User: Which surface of this Oscillospiraceae nucleotidyltransferase does the 81-residue minibinder cover?

Target: MSVYTTNEIADKVRPIAEAYGIDKVYLFGSYARGEATENSDIDFYVEFSKPLGLRYCSFFSDIEESVGKSVDIITKDGLYNPVTLSMNEPLIKRILEERKCIYE

Starting binder: PKNLTPKERVEAANRIFELLEIMAANPGSEENLAYALEALELVRDLGVTQKEGDLVLKLFKKNVQPKDVPIVERVFKEAMQ

In silico complex, binder last:
């Protein structure tokens, strides 16, 4: 397995994000920091205006199949959910510091 | 599966989605088992397709602790009956 460039990831994600009505996709984590290895997951942070419902699961599966690697997909509403907000503050800080926009 | 109104079906699907989003933001949290079990009750109530169930199960298993995966699988099997 190779380590993708940011542009390669963006090209794979674009048609899927368009199909699901996603507003923005960012990379964070090792891919955003330039520290990814061939075994690294690809970490995505996504924003959308309407809930995906169960389509969230097919969105996840389609992204994972497209990149051929394990992925993490963090949504804005999950990250900022009031129930878990205090637990999420370290992750929020990392995403704000690291994120690179690959789709909007 | 229950006889849900259209509004209740939308609410259940949105709650499952919210629980999946919370779990994804905190992978491996001890609390994720409880979130997965709540979501599985809603899966049973909705009467989702096998394809939908398999995808939801995949995400539950990804985000609970490894020791809890057998519990999630057992309850999933019951929810899909």
């Amino acid at each position: 397995m190779s380590v993708y460039t940011t542009n390669e990831i963006a090209d794979k994600v674009r048609p899927i994000a368009e199909a699901y009505g996603i507003d923005k996709v960012y990379l964070f984590g090792s891919y955003a920091r330039g520290e990814a290895t061939e075994n690294s997951d690809i970490d995505f942070y996504v924003e959308f205006s309407k809930p995906l419902g169960l389509r969230y699961c097919s969105f996840f599966s389609d992204i994972e199949e497209s990149v051929g690697k394990s992925v993490d997909i963090i949504t804005k509403d999950g990250l900022y959910n009031p129930v878990t907000l205090s637990m999420n503050e370290p992750l929020i800080k990392r995403i704000l510091e690291e994120r690179k926009c690959i789709y909007e | 599966p229950k006889n849900l109104t259209p509004k209740e079906r939308v609410e259940a699907a949105n709650r499952i989605f919210e629980l999946l989003e919370i779990m994804a933001a905190n992978p491996g949290s001890e609390e994720n088992l409880a979130y997965a079990l709540e979501a599985l009750e809603l899966v049973r109530d909705l009467g989702v397709t096998q394809k939908e169930g398999d995808l939801v199960l995949k995400l539950f298993k990804k985000n609970v602790q490894p020791k809890d995966v057998p519990i999630v699988e057992r309850v999933f099997k019951e929810a899909m009956q």

Advisor: It covers the target's Pro51–Gly53 loop, the helix bearing Tyr56, Cys57 and Phe60, and a stretch from Val71 to Asn88, mainly using its own helices 1 and 3. All structures and outcomes here are computed, not measured. Each variant is compared with the baseline, the best design so far.

User: What does Ala24Gly do?

Advisor: Predicted affinity increases greatly, and this becomes the baseline. In helix 1, alanine grazes target Tyr56, Ile73 and Ile74; glycine grazes only Ile74, and binder Ile22 loses target Thr84. Removing the methyl might ease a tight fit, but the contacts don't explain so large a gain.

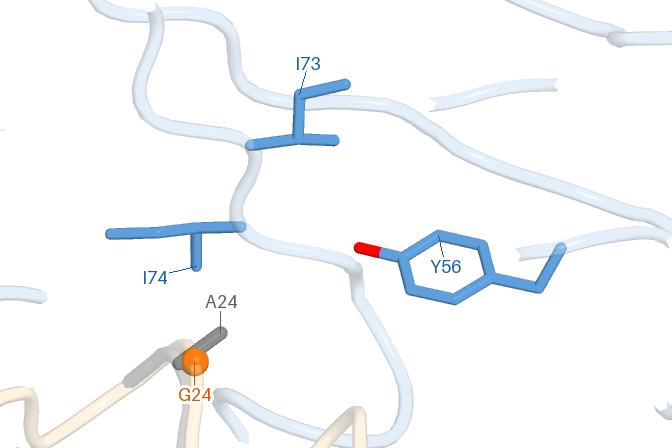
Ala24Gly beside target Tyr56, Ile73 and Ile74, with the old side chain gray, the new orange and target residues blue. Each close-up shows one of several predicted models, with close polar atoms joined by dashes; some don't hold up in repeat predictions, and the text doesn't count them.

User: And Ile22Met with Lys58Gln?

Advisor: The variant scores far below the baseline and is dropped. Ile22 rests against target Asn81, and Lys58 forms a salt bridge with target Glu64; with both replaced, the binder cannot be reliably placed. Either edit could be responsible.

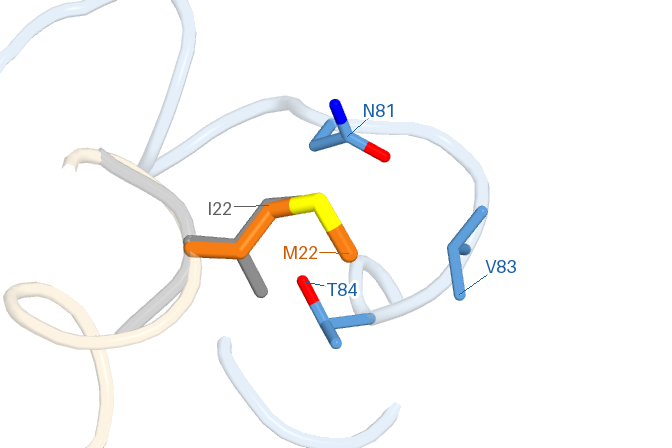
Ile22Met overlaid on the baseline pose, near target Asn81, Val83 and Thr84.

User: What about Ala25Tyr with Val56Ala?

Advisor: The pair is predicted to be strongly deleterious and is discarded. Ala25 sits loosely by target Ile74, Gly78 and Leu79, while Val56 meets target Cys57. The variant has no dependable binding pose, perhaps because tyrosine crowds its site or alanine leaves a gap.

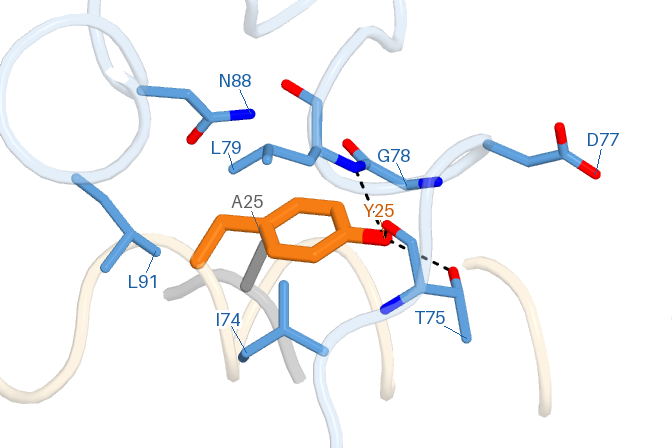
Ala25Tyr among target Ile74, Gly78, Leu79 and Asn88.

User: How does Glu21Gln with Glu31Gln fare?

Advisor: It ranks higher, and both edits are kept. Gln21 retains glutamate's hydrogen bond to target Thr75 while removing a negative charge near target Asp77. Position 31, in helix 2, makes no lasting contact either way, so relieved repulsion at 21 is the likelier cause, though it isn't isolated.

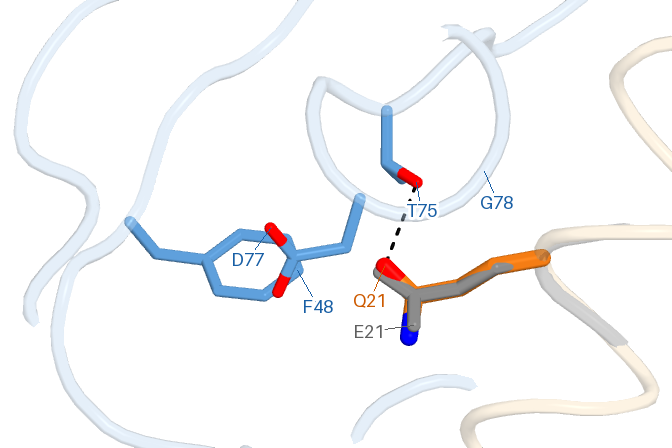
Glu21Gln beside target Thr75 and Asp77.

User: And Gln21Arg?

Advisor: Predicted affinity decreases sharply, so Gln21 stays. Glutamine hydrogen-bonds to target Thr75, whereas arginine yields no trustworthy pose. Its charge could complement target Asp77, but it may be too long for the space.

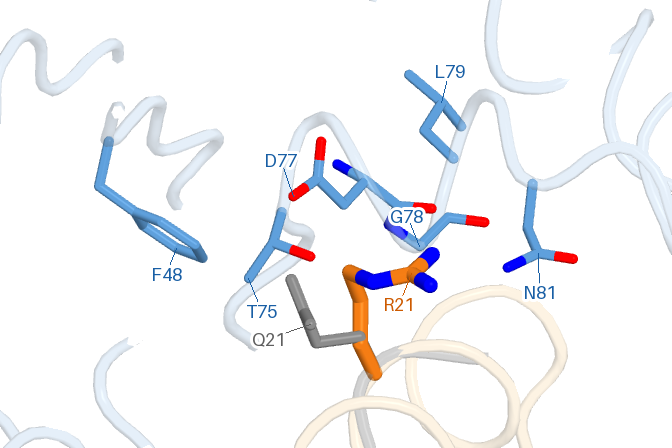
Gln21Arg overlaid on the baseline pose, near target Thr75 and Asp77.

User: What happens with Phe17Glu?

Advisor: It scores above the baseline and is carried forward. Phenylalanine in helix 1 lies against target Phe48, the Pro51–Gly53 loop and Tyr56. Glutamate gives up Phe48 but hydrogen-bonds to the target backbone at Leu52 and Gly53, suggesting that this loop's amides suit a carboxylate. Binder Gln21 trades its Thr75 hydrogen bond for contact with target Tyr56, and binder Glu52 reaches target Leu54.

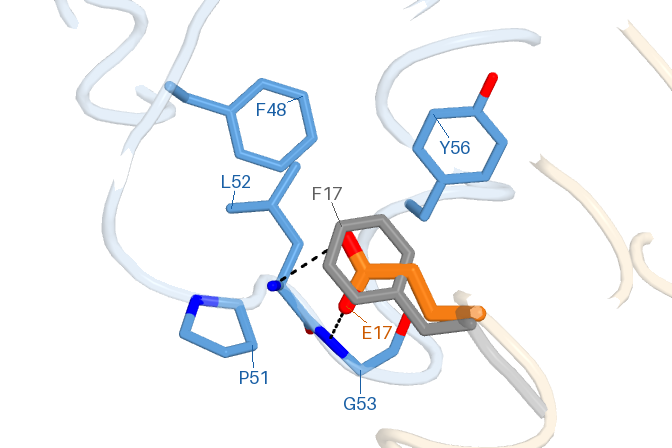
Phe17Glu beside target Phe48, Leu52, Gly53 and Tyr56.

User: And Glu17Lys?

Advisor: It ranks far lower and is dropped. Lysine touches target Phe48, Gly53 and Tyr56 but loses the backbone hydrogen bonds, presumably because it cannot accept them. Binder Asn14 also loses target Pro51.

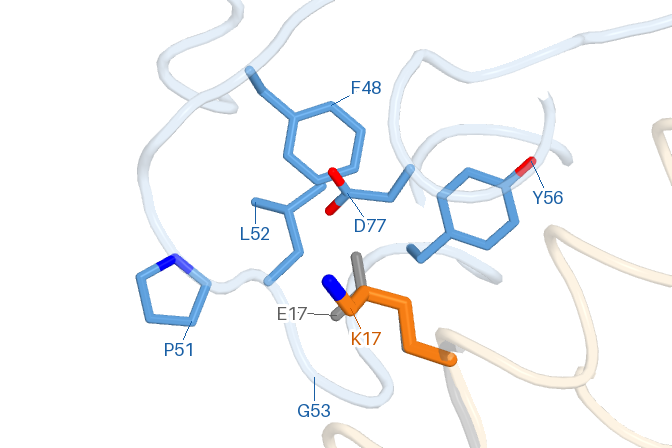
Glu17Lys beside target Phe48, Leu52, Gly53 and Tyr56.

User: What about Glu17Ala with Ala25Val?

Advisor: Together they are predicted to be neutral, so the baseline stands. Ala17 loses the loop hydrogen bonds and touches only target Gly53, while Val25 fits more closely than alanine against target Ile74, Gly78, Leu79 and Asn88. Binder Asn14 and Gln21 gain hydrogen bonds to target Gly53 and Thr75, respectively. Gains may offset losses.

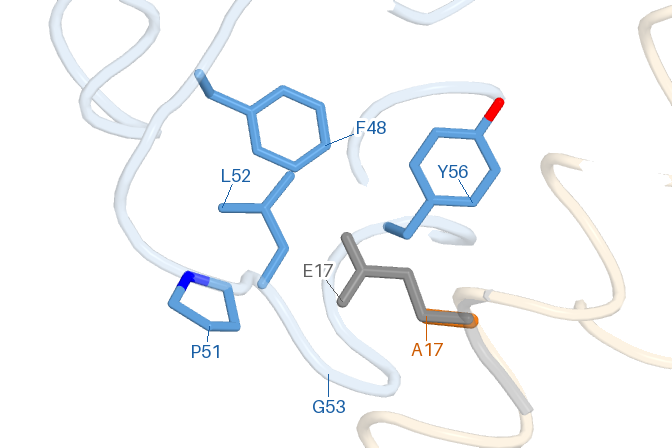
Glu17Ala beside target Pro51, Leu52 and Gly53.

User: What does Gly24Ala do?

Advisor: It scores about level, and Gly24 stays. Alanine again brushes target Tyr56 and Ile73 as well as Ile74. Glycine's earlier advantage apparently depends on the surrounding sequence, which now differs at 17, 21 and 31.

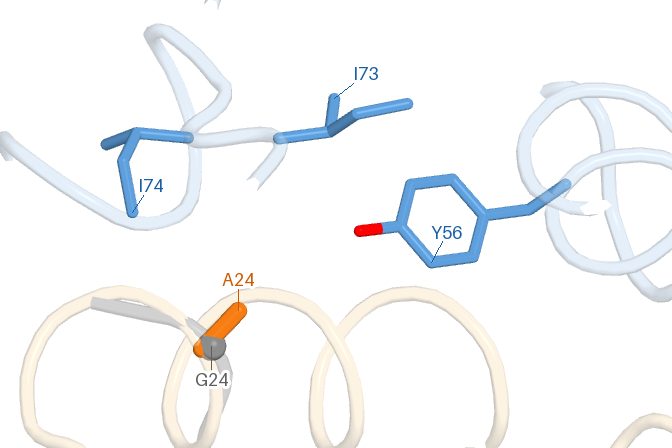
Gly24Ala beside target Tyr56, Ile73 and Ile74.

User: And Glu18Tyr with Asn26Ala?

Advisor: Predicted affinity is essentially unchanged, and neither is kept. Tyr18 replaces a hydrogen bond to target Asn81 with packing against Asp77 and Asn81. In the binder's loop, Asn26 leans on target Met87, which alanine hardly reaches.

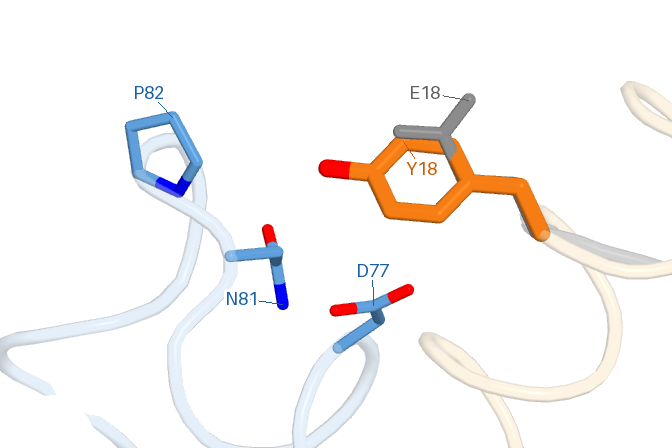
Glu18Tyr beside target Asp77, Asn81 and Pro82.

User: How about Ile22Leu with Leu59Phe?

Advisor: This variant ranks lower and is set aside. Leu22 still meets target Asn81, and Phe59 in helix 3 covers target Tyr56, Cys57 and Phe60, as leucine does. Binder Lys62 gains a hydrogen bond to target Ser70, while binder Glu52 loses target Leu54. The ring may displace helix 3, but the edits aren't separated.

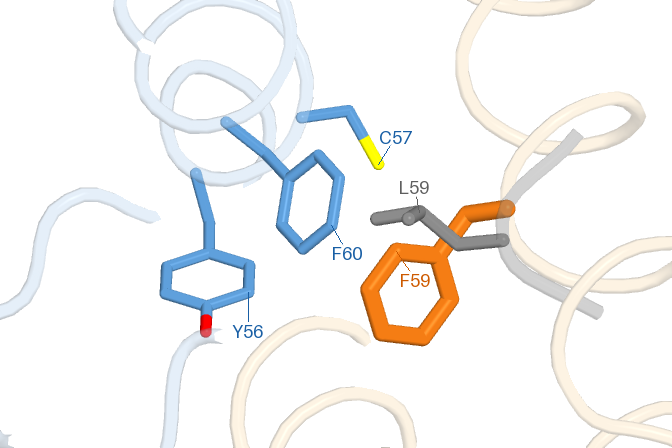
Leu59Phe beside target Tyr56, Cys57 and Phe60.

User: And Glu17Leu with Val48Glu?

Advisor: Predicted affinity decreases greatly, so both are dropped. Leu17 touches target Gly53 and Tyr56 without the backbone hydrogen bonds, and binder Leu20 and Gln21 lose Tyr56. Glu48, in a binder loop, presses on target Leu54, which valine only skims. Both the lost bonds and a charge against a hydrophobic residue could contribute.

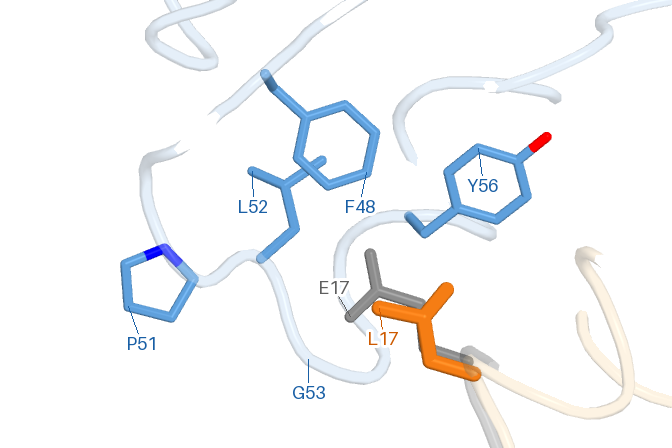
Glu17Leu beside target Leu52, Gly53 and Tyr56.

User: What does Lys62Phe do?

Advisor: It is predicted to be deleterious, so Lys62 stays. This helix 3 lysine lies along target Phe60, hydrogen-bonds to the Val71 backbone and forms a salt bridge with Asp72. Phenylalanine can make neither polar interaction and only grazes Val71 and Asp72, which probably explains the decline.

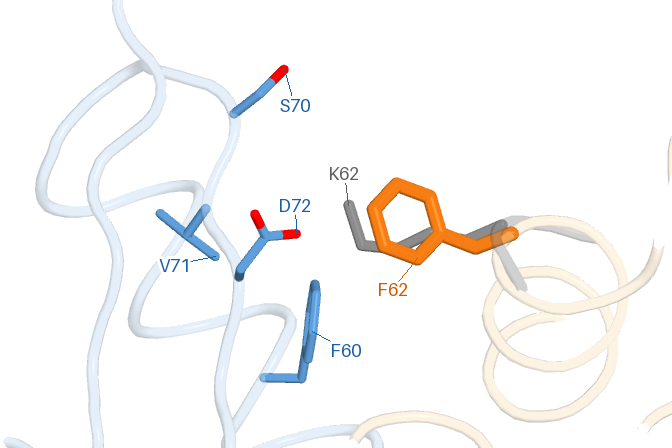
Lys62Phe beside target Phe60, Val71 and Asp72.

User: And Glu52Asp?

Advisor: It ranks about the same, leaving the baseline in place. Either acid in helix 3 touches target Leu54, so the length difference seems unimportant.

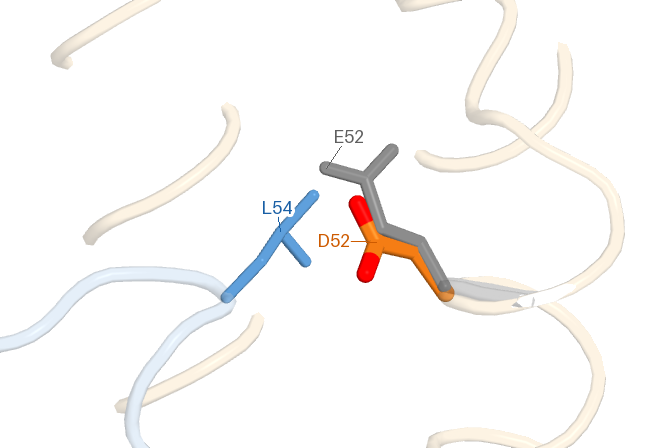
Glu52Asp beside target Leu54.

User: What about Glu18Ile?

Advisor: The edit is predicted to be neutral and isn't kept. Isoleucine exchanges the hydrogen bond to target Asn81 for contact with Asp77, and binder Gln21 regains its bond to target Thr75. The Asn81 bond appears dispensable.

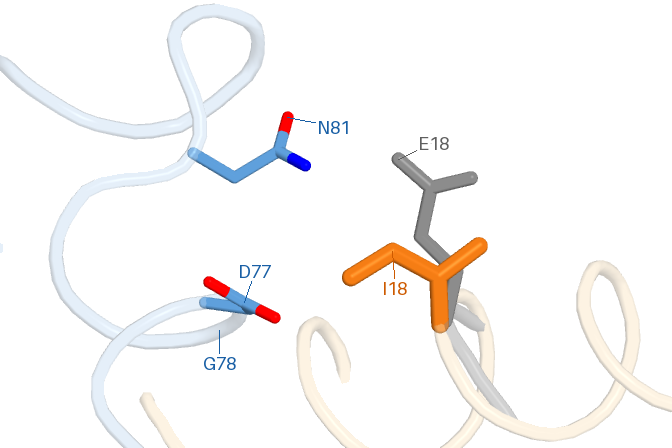
Glu18Ile beside target Asp77, Gly78 and Asn81.

User: And Asn14Asp with Tyr35Phe?

Advisor: The variant scores level with the baseline, which stands. Asp14 touches target Pro51 as asparagine does. Phe35 in helix 2 settles closer than tyrosine to target Val83 and Thr84, while binder Asn26 loses target Met87.

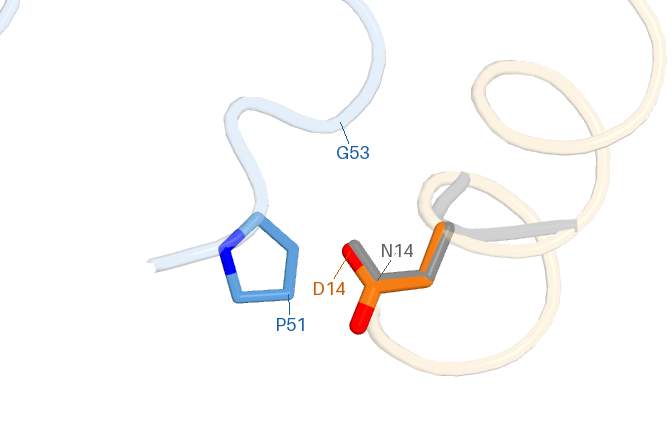
Asn14Asp beside target Pro51 and Gly53.

User: How does Leu20Phe with Ile22Ser fare?

Advisor: It scores below the baseline and is discarded. Phe20 adds target Cys57 to leucine's Tyr56 contact, while binder Val56 loses Cys57. Ser22 scarcely reaches target Asn81, and binder Glu18 loses its hydrogen bond there. Crowding at 20 or lost packing at 22 could be responsible.

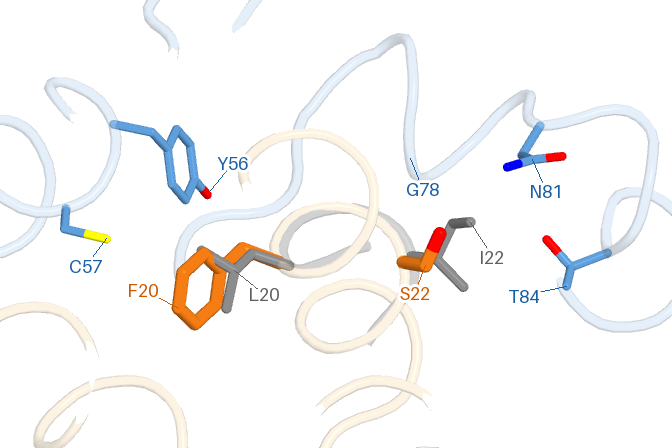
Leu20Phe and Ile22Ser near target Tyr56, Cys57 and Asn81.

User: And Ile22Val?

Advisor: Predicted affinity holds steady, and Ile22 stays. Valine preserves the contact with target Asn81, so a smaller branched side chain seems sufficient.

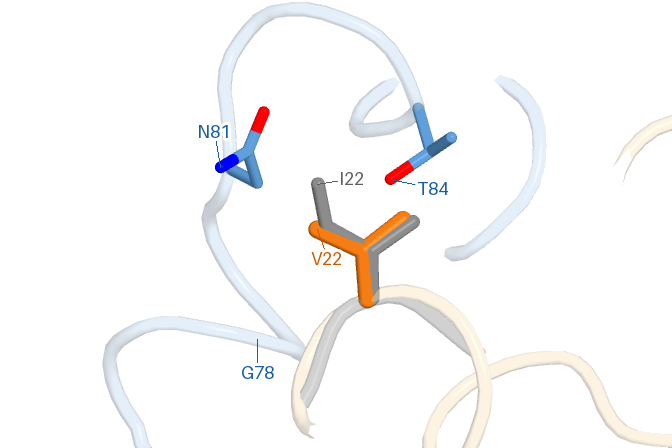
Ile22Val beside target Gly78, Asn81 and Thr84.

User: Which design is best overall?

Advisor: The one carrying Phe17Glu, Glu21Gln, Ala24Gly and Glu31Gln. It ranks far higher than the start, with a confidently predicted interface.

Final binder: PKNLTPKERVEAANRIEELLQIMGANPGSEQNLAYALEALELVRDLGVTQKEGDLVLKLFKKNVQPKDVPIVERVFKEAMQ

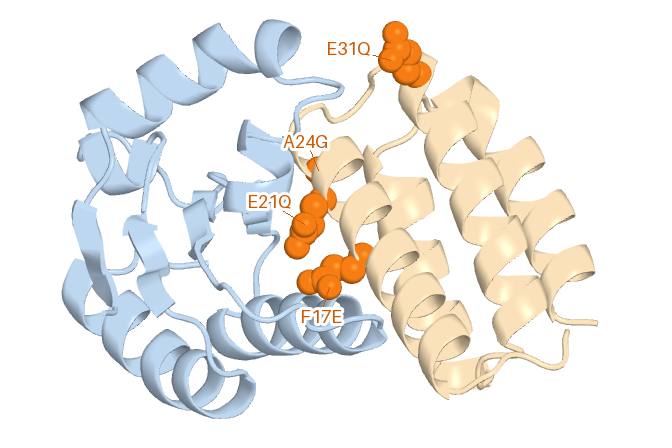
The final complex, with the target pale blue, the binder pale orange and side chains that differ from the start as orange spheres.

User: What does this target want from a binder?

Advisor: On helix 1, the predictions favor glutamate at 17 to accept hydrogen bonds from the target's Leu52–Gly53 backbone, and neutral glutamine at 21 near target Thr75 and Asp77. They favor a small residue at 24, although glycine's advantage over alanine depends on context. Aliphatic Leu20, Val56 and Leu59 cover the target's Tyr56, Cys57 and Phe60 patch. Lys62 pairs with target Asp72 and Lys58 with target Glu64, though only Lys62 is tested alone. Binder position 18 tolerates varied side chains, 22 accepts valine and 52 aspartate.

The predictions disfavor lysine at 17, arginine at 21 and phenylalanine at 62. Variants with aromatic rings at 20, 25 or 59, or leucine at 17, also rank lower, but each carries a second edit, so those warnings are less certain.